Our target is a phage protein from bacteria.

Target sequence: MSTPKTFRKKPVEIQAMRLVGDNGRIHAVYKWVEENTQGSFDPMAAQIPASGVSIDPATGYMLIATLEGVMQAKPGDWIIRGVQGEFYPCKPDIFEATYDEVSA

Starting nanobody, with both chains numbered sequentially rather than by an antibody scheme: QVKLEESGGGLVQAGGSLRLSCAASGRTDSLFTMGWFRQTPGKERELVAAILSFIGRTHYADSVKGRFTISRDNAKSTVYLQMNSLKPEDTAVYYCAASVYWGEPDYWGPGTQVTVSS

Here is the predicted structure of the unmutated complex.
């Protein structure tokens, strides 16, 4: 009978920005994602791009298009750029448990 | 404080047009979104059209695409909804909504009735 083997995740560095502060700071996060993905998308369209960013026009929350679908980001969430250049939101308690800031 | 006032509603025959206006007054130094919702009795409000000002994009509900156009006067905090090829199904109270900060709308107008007759 095969048994589970134990593995340790390789250390990686990612980039992230937190969705906090005034509209100017939220806009900066939006532009960062927009410039590094397929750009702004229409969340009501029949076809959603593989990557991108939008605002839900009914609720005002940020939306991130991923290969696995559209994910919502809310105030206080982090937006992560992963090691493959993919963007996704992360809840603040998960982020704080998972990542440390890298000092110069 | 922000105050929203709609105008331009009324009775119109199917196939006709109306132009709604929403004037925002008060402290509107930076608006995150402005848009139009509508509501029929017994149903939840539904989004009709929105302008996401800080990214310069517009959105439309599928039921109104190609018939309605949302626009904004950049010199004023006024948003317009041009409604063409109106159908009886468009009959509703139309509400202007706005947010000053990102997230759900903070401010709502009192609404304006649009009635489209056969």
């Amino acid at each position: 009978m095969s048994t589970p083997k134990t593995f340790r995740k390789k250390p990686v560095e990612i980039q992230a920005m937190r969705l906090v502060g005034d509209n100017g700071r939220i806009h900066a996060v939006y532009k960062w994602v927009e410039e590094n993905t397929q750009g702004s998308f229409d969340p009501m369209a029949a076809q959603i791009p593989a990557s991108g960013v939008s605002i839900d026009p009914a609720t005002g929350y940020m939306l991130i298009a991923t290969l696995e679908g559209v994910m919502q980001a809310k105030p206080g969430d982090w937006i992560i750029r992963g090691v493959q250049g993919e963007f996704y939101p992360c809840k603040p308690d998960i982020f704080e448990a998972t990542y440390d800031e890298v000092s110069a | 404080q922000v105050k929203l006032e709609e105008s331009g509603g009324g009775l119109v025959q199917a196939g006709g047009s109306l132009r709604l206006s929403c004037a925002a007054s008060g402290r509107t130094d930076s608006l995150f979104t402005m848009g139009w919702f509508r509501q029929t009795p017994g149903k939840e409000r539904e989004l009709v059209a929105a302008i996401l000002s800080f990214i310069g994009r517009t959105h439309y509900a599928d039921s109104v695409k190609g018939r309605f156009t949302i626009s904004r006067d950049n010199a004023k905090s006024t948003v317009y909804l041009q409604m063409n090829s109106l159908k009886p199904e468009d009959t509703a109270v139309y509400y202007c909504a706005a947010s000053v900060y990102w997230g759900e709308p903070d401010y709502w107008g009192p609404g304006t009735q649009v009635t489209v007759s056969s």

Every structure and outcome here is computed, with a prediction standing in for an assay each time.

## Round 1: position 31

We begin with L31N in the binder's CDR1, and it ranks lower than the start. A greasy leucine becomes a polar amide, but neither design can be placed reliably on the target, so we have no contacts to explain the difference. We keep the start as the current lead.

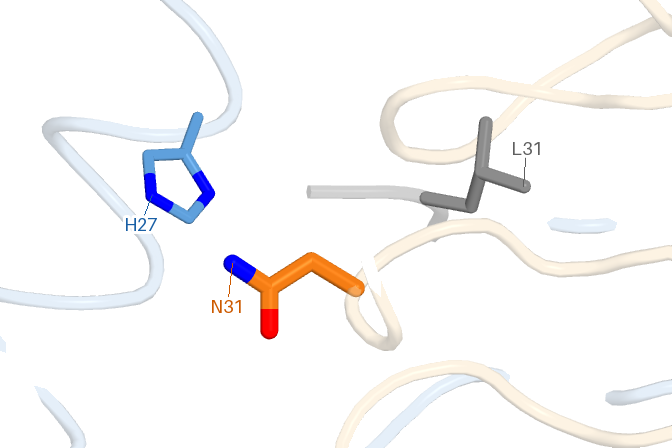
L31N near target H27, with the old binder laid onto the new pose, the old side chain gray, the new one orange and the target blue. Only one of the repeated predictions is pictured each time, with dashes for its possible hydrogen bonds; the text counts only contacts that most of the models share.

## Round 2: positions 55, 103 and 104

Next come I55Y in CDR2 with G103A and E104D in CDR3, and predicted affinity is lower. The substitutions add a ring, add a methyl group and shorten an acid. The binding geometry remains uncertain, so we can blame none in particular, and we keep none.

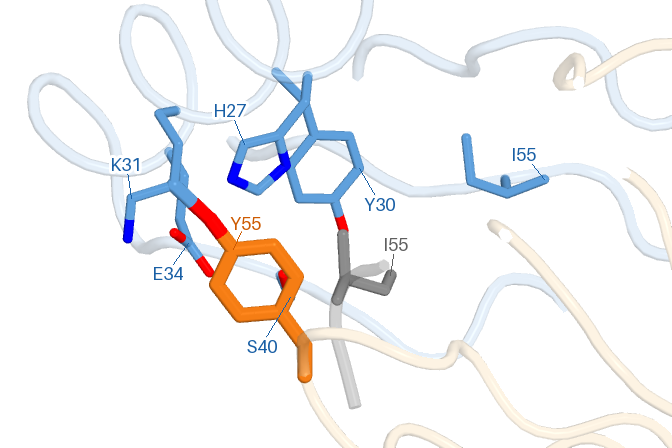
I55Y with target H27, Y30, E34 and I55.

## Round 3: position 102

W102G, in CDR3, is predicted to weaken binding. It strips away a large aromatic side chain, although without a trustworthy complex we cannot say what that ring was touching. The tryptophan stays.

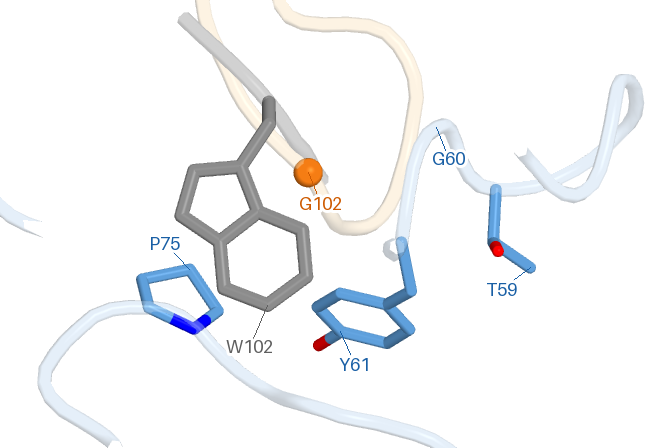
W102G near target T59, G60, Y61 and P75, with the old binder laid onto the new pose.

## Round 4: positions 30 and 52

S30D in CDR1 and L52I in CDR2 together rank higher, and become the current lead. Now we have an interface to look at. Binder I52 rests against target I55 and P57, a nonpolar patch that suits a branched hydrocarbon, while D30 just grazes target N23. The fuller contact is at position 52, but we cannot divide the credit.

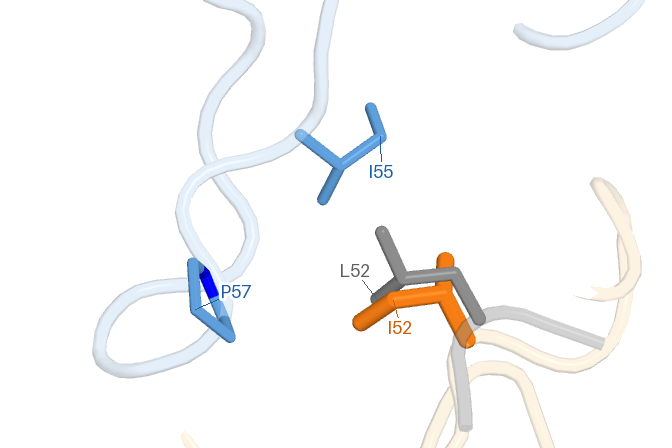
L52I with target I55 and P57.

## Round 5: positions 50, 102 and 104

With A50P in CDR2 and W102Y and E104R in CDR3, the design is predicted to bind far more weakly, and its placement becomes unreliable. Consider what it disturbs. Binder A50 brushes target P57; W102 lies against target L19, I26, Y61, K74 and P75; and E104 pairs backbones with target T59. A constrained backbone, a smaller ring or a reversed charge could each do harm. We discard all three.

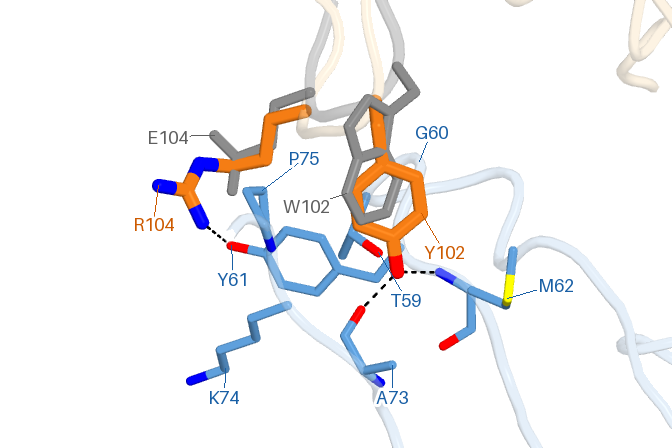
W102Y and E104R with target T59, G60, Y61, K74 and P75.

## Round 6: position 103

G103Y, alone in CDR3, ranks far lower and is dropped. The binder's glycine sits lightly against target T59, G60 and Y61, and with tyrosine there the model finds no convincing complex. Perhaps the ring has no room, or the loop needs a bend that glycine makes easily.

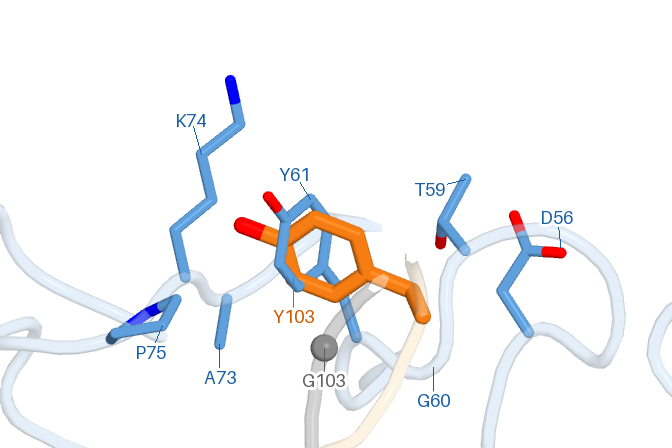
G103Y laid onto the earlier pose, near target T59, G60, Y61 and P75.

## Round 7: positions 57 and 99

Predicted affinity is higher with R57K in CDR2 and S99I in CDR3, so both go forward. The lysine touches target S40 less than the arginine did, while the isoleucine just reaches target T59 and G60, where serine had no stable contact.

The larger changes are elsewhere. Binder W102 leaves target Y61 and hydrogen-bonds to the backbone of target G60, while binder E104 loses its backbone bond to target T59. This resettling of CDR3 may matter more than either new side chain's own contacts.

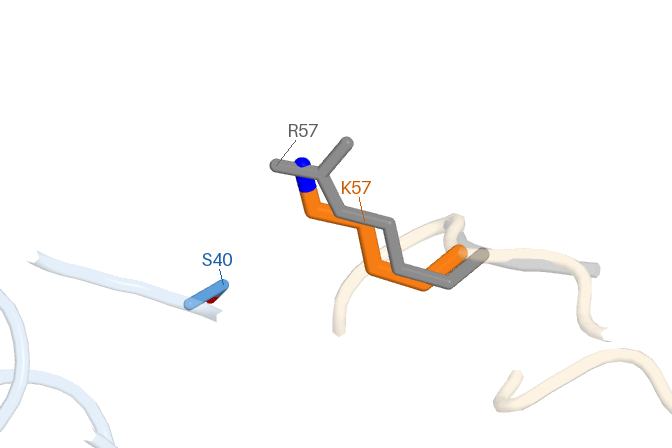
R57K with target S40.

## Round 8: positions 31 and 101

L31N in CDR1, paired with Y101L in CDR3, is predicted to weaken binding greatly. Both original side chains only skim target N23, yet replacing them leaves no dependable docking arrangement. Such light contacts don't explain so large a fall. The current lead stands.

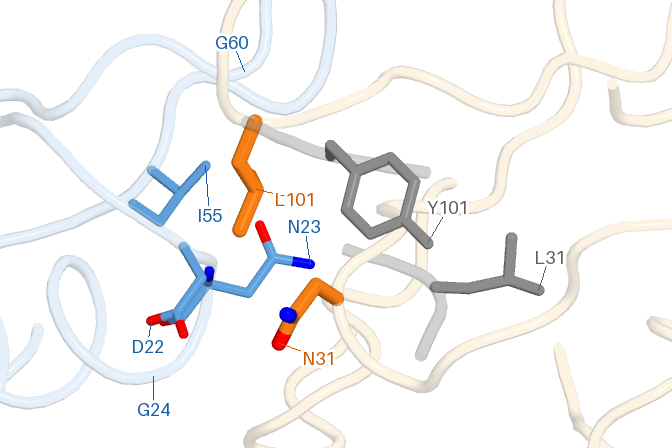
Y101L and L31N laid onto the earlier pose, near target N23, I55 and G60.

## Round 9: positions 30 and 105

Now take D30S in CDR1 with P105G in CDR3: predicted affinity is much lower, and we keep neither. Binder D30 has a backbone hydrogen bond to target N23, whereas P105 has no lasting target contact. The variant cannot be placed with confidence. Either substitution might alter a loop's shape, and this round cannot separate them.

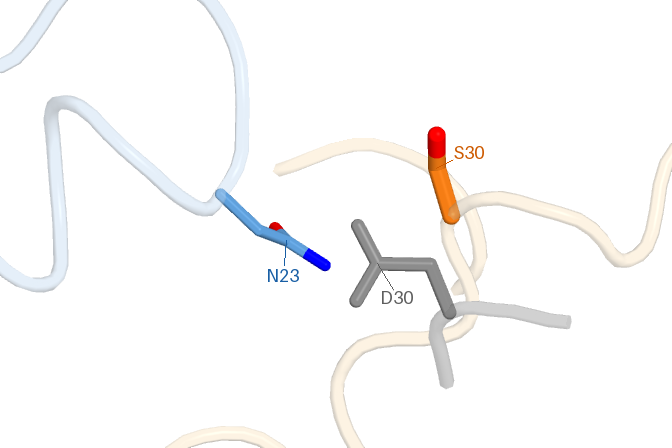
D30S with target N23.

## Round 10: positions 32 and 52

The pair F32V in CDR1 and I52V in CDR2 ranks lower and is set aside. Binder F32 spans target N23, I26, I55 and G60, but valine manages only glancing contact with N23 and I55. Binder V100 and W102 also lose backbone hydrogen bonds to target N23. Since V52 keeps the isoleucine's partners, the missing ring is the likelier cause.

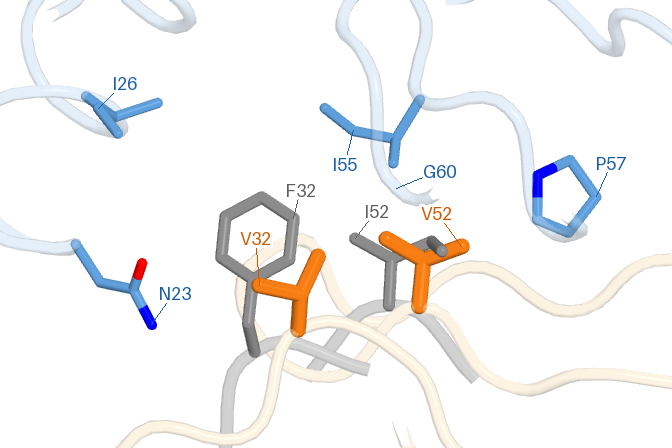
F32V and I52V with target N23, I26, I55, P57 and G60.

## Round 11: position 54

F54Y in CDR2 is predicted to bind far more weakly, so phenylalanine stays. Its ring nestles against target I55 and the helix residues H27 and Y30. Add just a hydroxyl, and the predicted complex loses its definition. A plausible reading is that this spot has no room or hydrogen-bond partner for the oxygen.

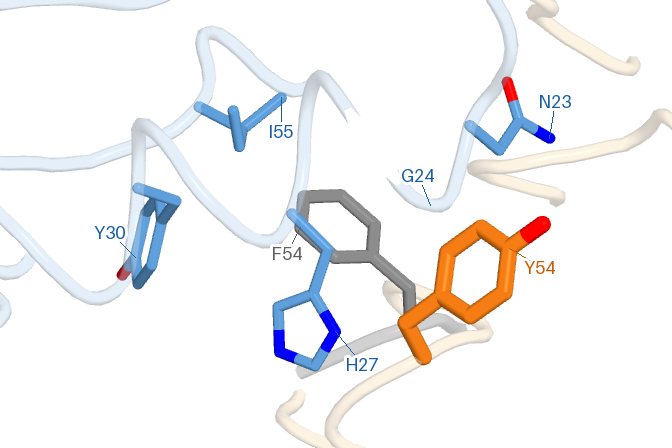
F54Y laid onto the earlier pose, near target H27, Y30 and I55.

## Round 12: positions 31, 33 and 101

Together, L31N and T33I in CDR1 and Y101N in CDR3 are predicted to strengthen binding, and all three join the current lead. Where threonine made no consistent contact, binder I33 lightly meets target I55, D56, P57 and G60, possibly extending the nonpolar cover. Binder N101 grazes target N23 as tyrosine did, N31 drifts out of contact, and D30 loses its hydrogen bond.

These modest contacts explain the gain only partly. Notice that L31N appeared in two lower-ranking designs, so its company seems to matter.

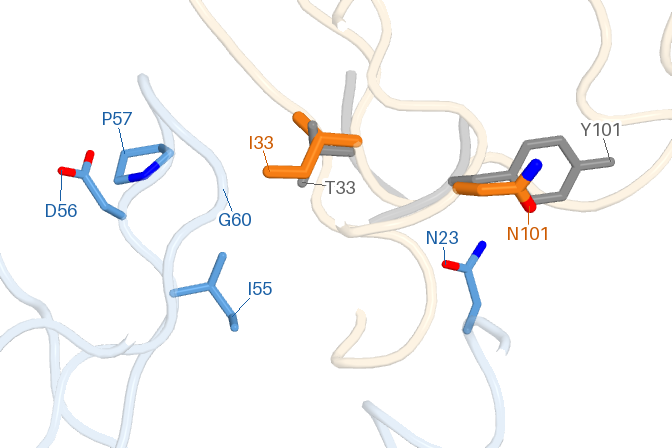
T33I and Y101N with target N23, I55, D56, P57 and G60.

## Round 13: positions 55 and 103

Combining I55Y in CDR2 with G103K in CDR3 gives lower predicted affinity, and neither is kept. The tyrosine leans on target Y30 just as isoleucine did, and the lysine trades glycine's faint contact with target P75 for one with G21. Binder H59 gains a hydrogen bond to target D42, but framework L47 loses target A58. The contacts offer no clear cause, though every design replacing binder G103 so far has ranked lower.

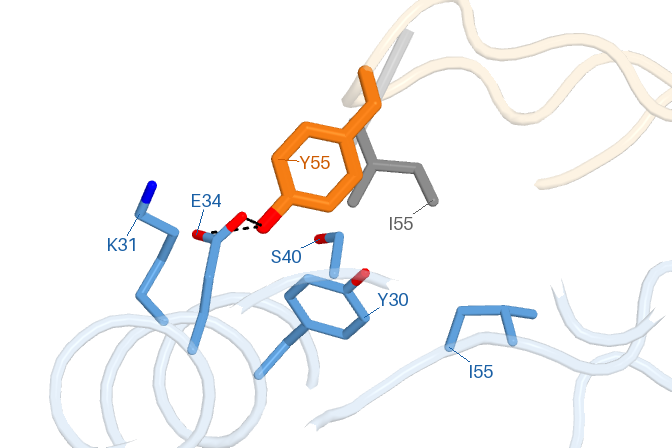
I55Y with target Y30, K31, E34 and I55.

## Round 14: positions 101 and 102

N101L and W102G, both in CDR3, rank far lower and are discarded. The leucine makes fuller contact with target N23 than asparagine did. Glycine, however, retains only a backbone bond to target G60, giving up the tryptophan's contacts with target L19, I26, K74 and P75 and its backbone bond to N23. Losing that much buried surface probably dominates.

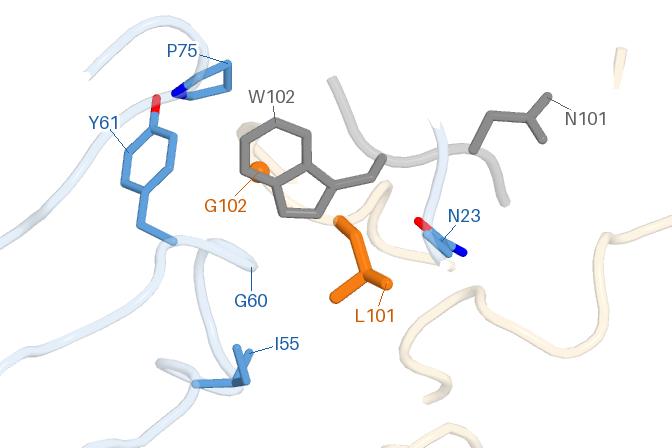
W102G and N101L near target N23, I55, G60 and P75, with the old binder laid onto the new pose.

## Round 15: positions 100, 101 and 105

With V100R, N101L and P105G, all in CDR3, the design is predicted to bind more tightly and becomes the current lead. Binder L101 now sits on target I55, a natural hydrophobic match. R100 gives up valine's backbone bond to target N23 and lies lightly by target T59 and G60, while position 105 remains out of contact.

CDR1 adjusts too: binder N31 hydrogen-bonds to target N23, as F32 withdraws from target N23 and I55. Leucine at 101 and glycine at 105 both appeared in earlier setbacks, which suggests that those results depended on the accompanying residues.

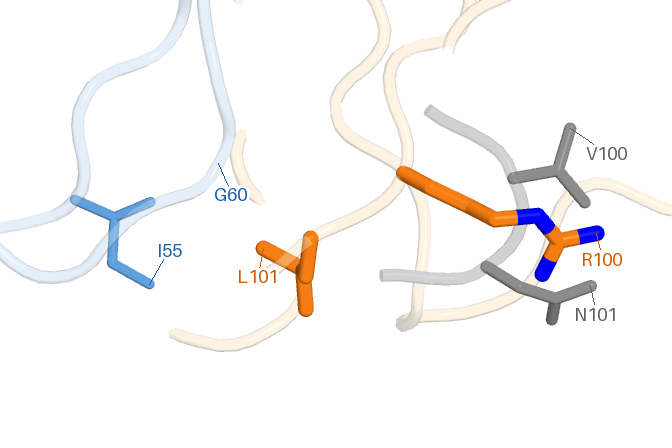
N101L and V100R near target I55 and G60, with the old binder laid onto the new pose.

## Round 16: position 55

I55F, alone in CDR2, ranks higher and is carried forward. The binder's isoleucine already touches target Y30 and I55; phenylalanine keeps both and adds target H27. A broad, flat ring seems well suited to these aromatic helix residues. Around it, binder W102 also reaches target H27 and framework F37 meets target A58, while binder F54 releases target N23 and I26. The earlier tyrosines at 55 came with other substitutions, so they make no clean comparison.

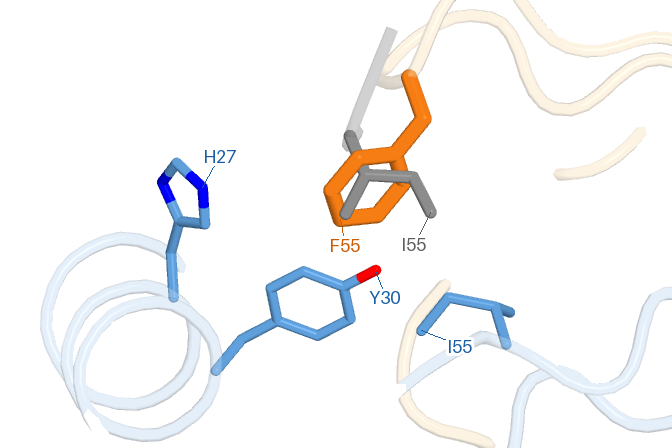
I55F with target H27, Y30 and I55.

## Round 17: position 102

On its own, W102Y in CDR3 is predicted to weaken binding, so tryptophan remains. By now binder W102 hydrogen-bonds to target N23, pairs backbones with G60 and contacts I26, H27, Y30, I55 and M62. Tyrosine preserves much of this, but loses target Y30 and hydrogen-bonds to H27 instead of N23. Binder G103 also loses its backbone bond to target G60. The larger indole appears to fill this site better.

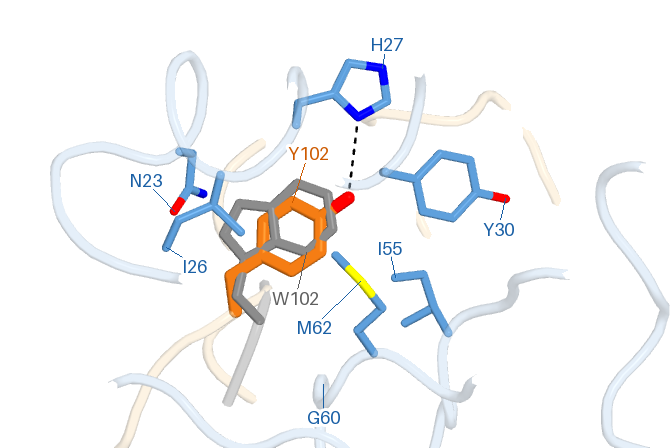
W102Y with target N23, I26, H27, Y30, I55, G60 and M62.

## Round 18: positions 52, 54 and 101

Predicted affinity is far lower with I52W and F54Y in CDR2 and L101P in CDR3, and we keep none. Binder I52 and L101 both cover target I55, and F54 meets target H27; the variant has no reliable placement. F54Y was damaging by itself earlier, though a bulky tryptophan or a rigid proline could add to the trouble.

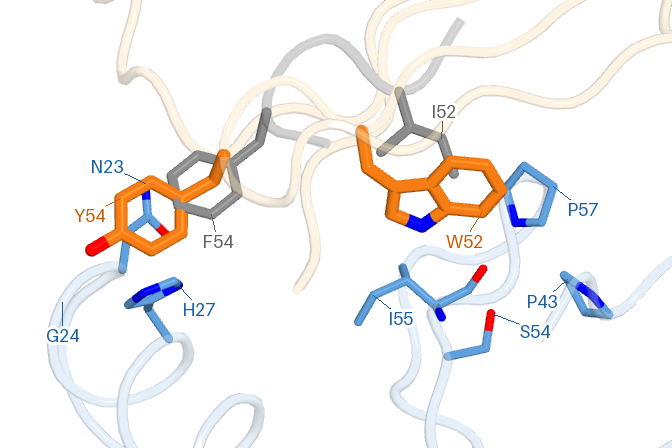
I52W and F54Y with target N23, H27, I55 and P57.

## What this target wants

The best design is the one from round 16, which ranks far higher than the start and has a confidently predicted interface.

Final sequence: QVKLEESGGGLVQAGGSLRLSCAASGRTDDNFIMGWFRQTPGKERELVAAIISFFGKTHYADSVKGRFTISRDNAKSTVYLQMNSLKPEDTAVYYCAAIRLWGEGDYWGPGTQVTVSS

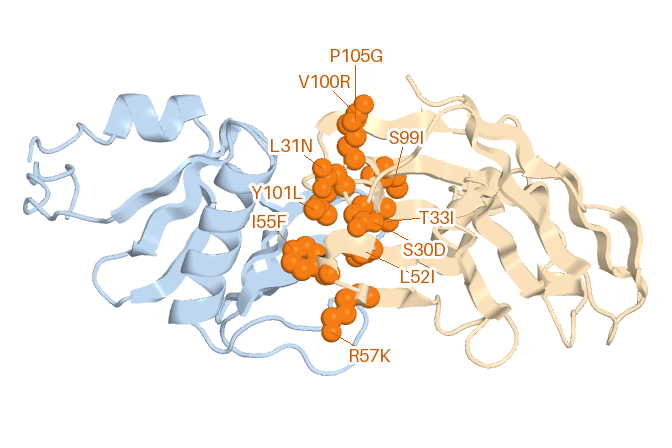
The whole final complex, with the target pale blue, the binder pale orange and side chains that differ from the start as orange spheres.

So what do the predictions favor? At the center, they favor tryptophan at binder position 102, reaching from the target's helix at N23 to Y30 across to I55 and M62. Beside it they favor glycine at 103, with both residues bonding to the backbone of target G60.

They favor phenylalanines at binder 54 and 55 against target H27, and medium-sized aliphatic residues, I52 and L101, over target I55. The target's P57 to T59 loop is covered by binder H59, I99 and framework F37 and L47. At the edges, binder N31 offers an amide to target N23, and E104 rests on target P75. Many of these preferences rest on grouped substitutions or on contacts alone.

The clearest things to avoid, by these predictions, are a smaller residue at binder 102, a bulky one at 103 and a hydroxyl on the ring at 54.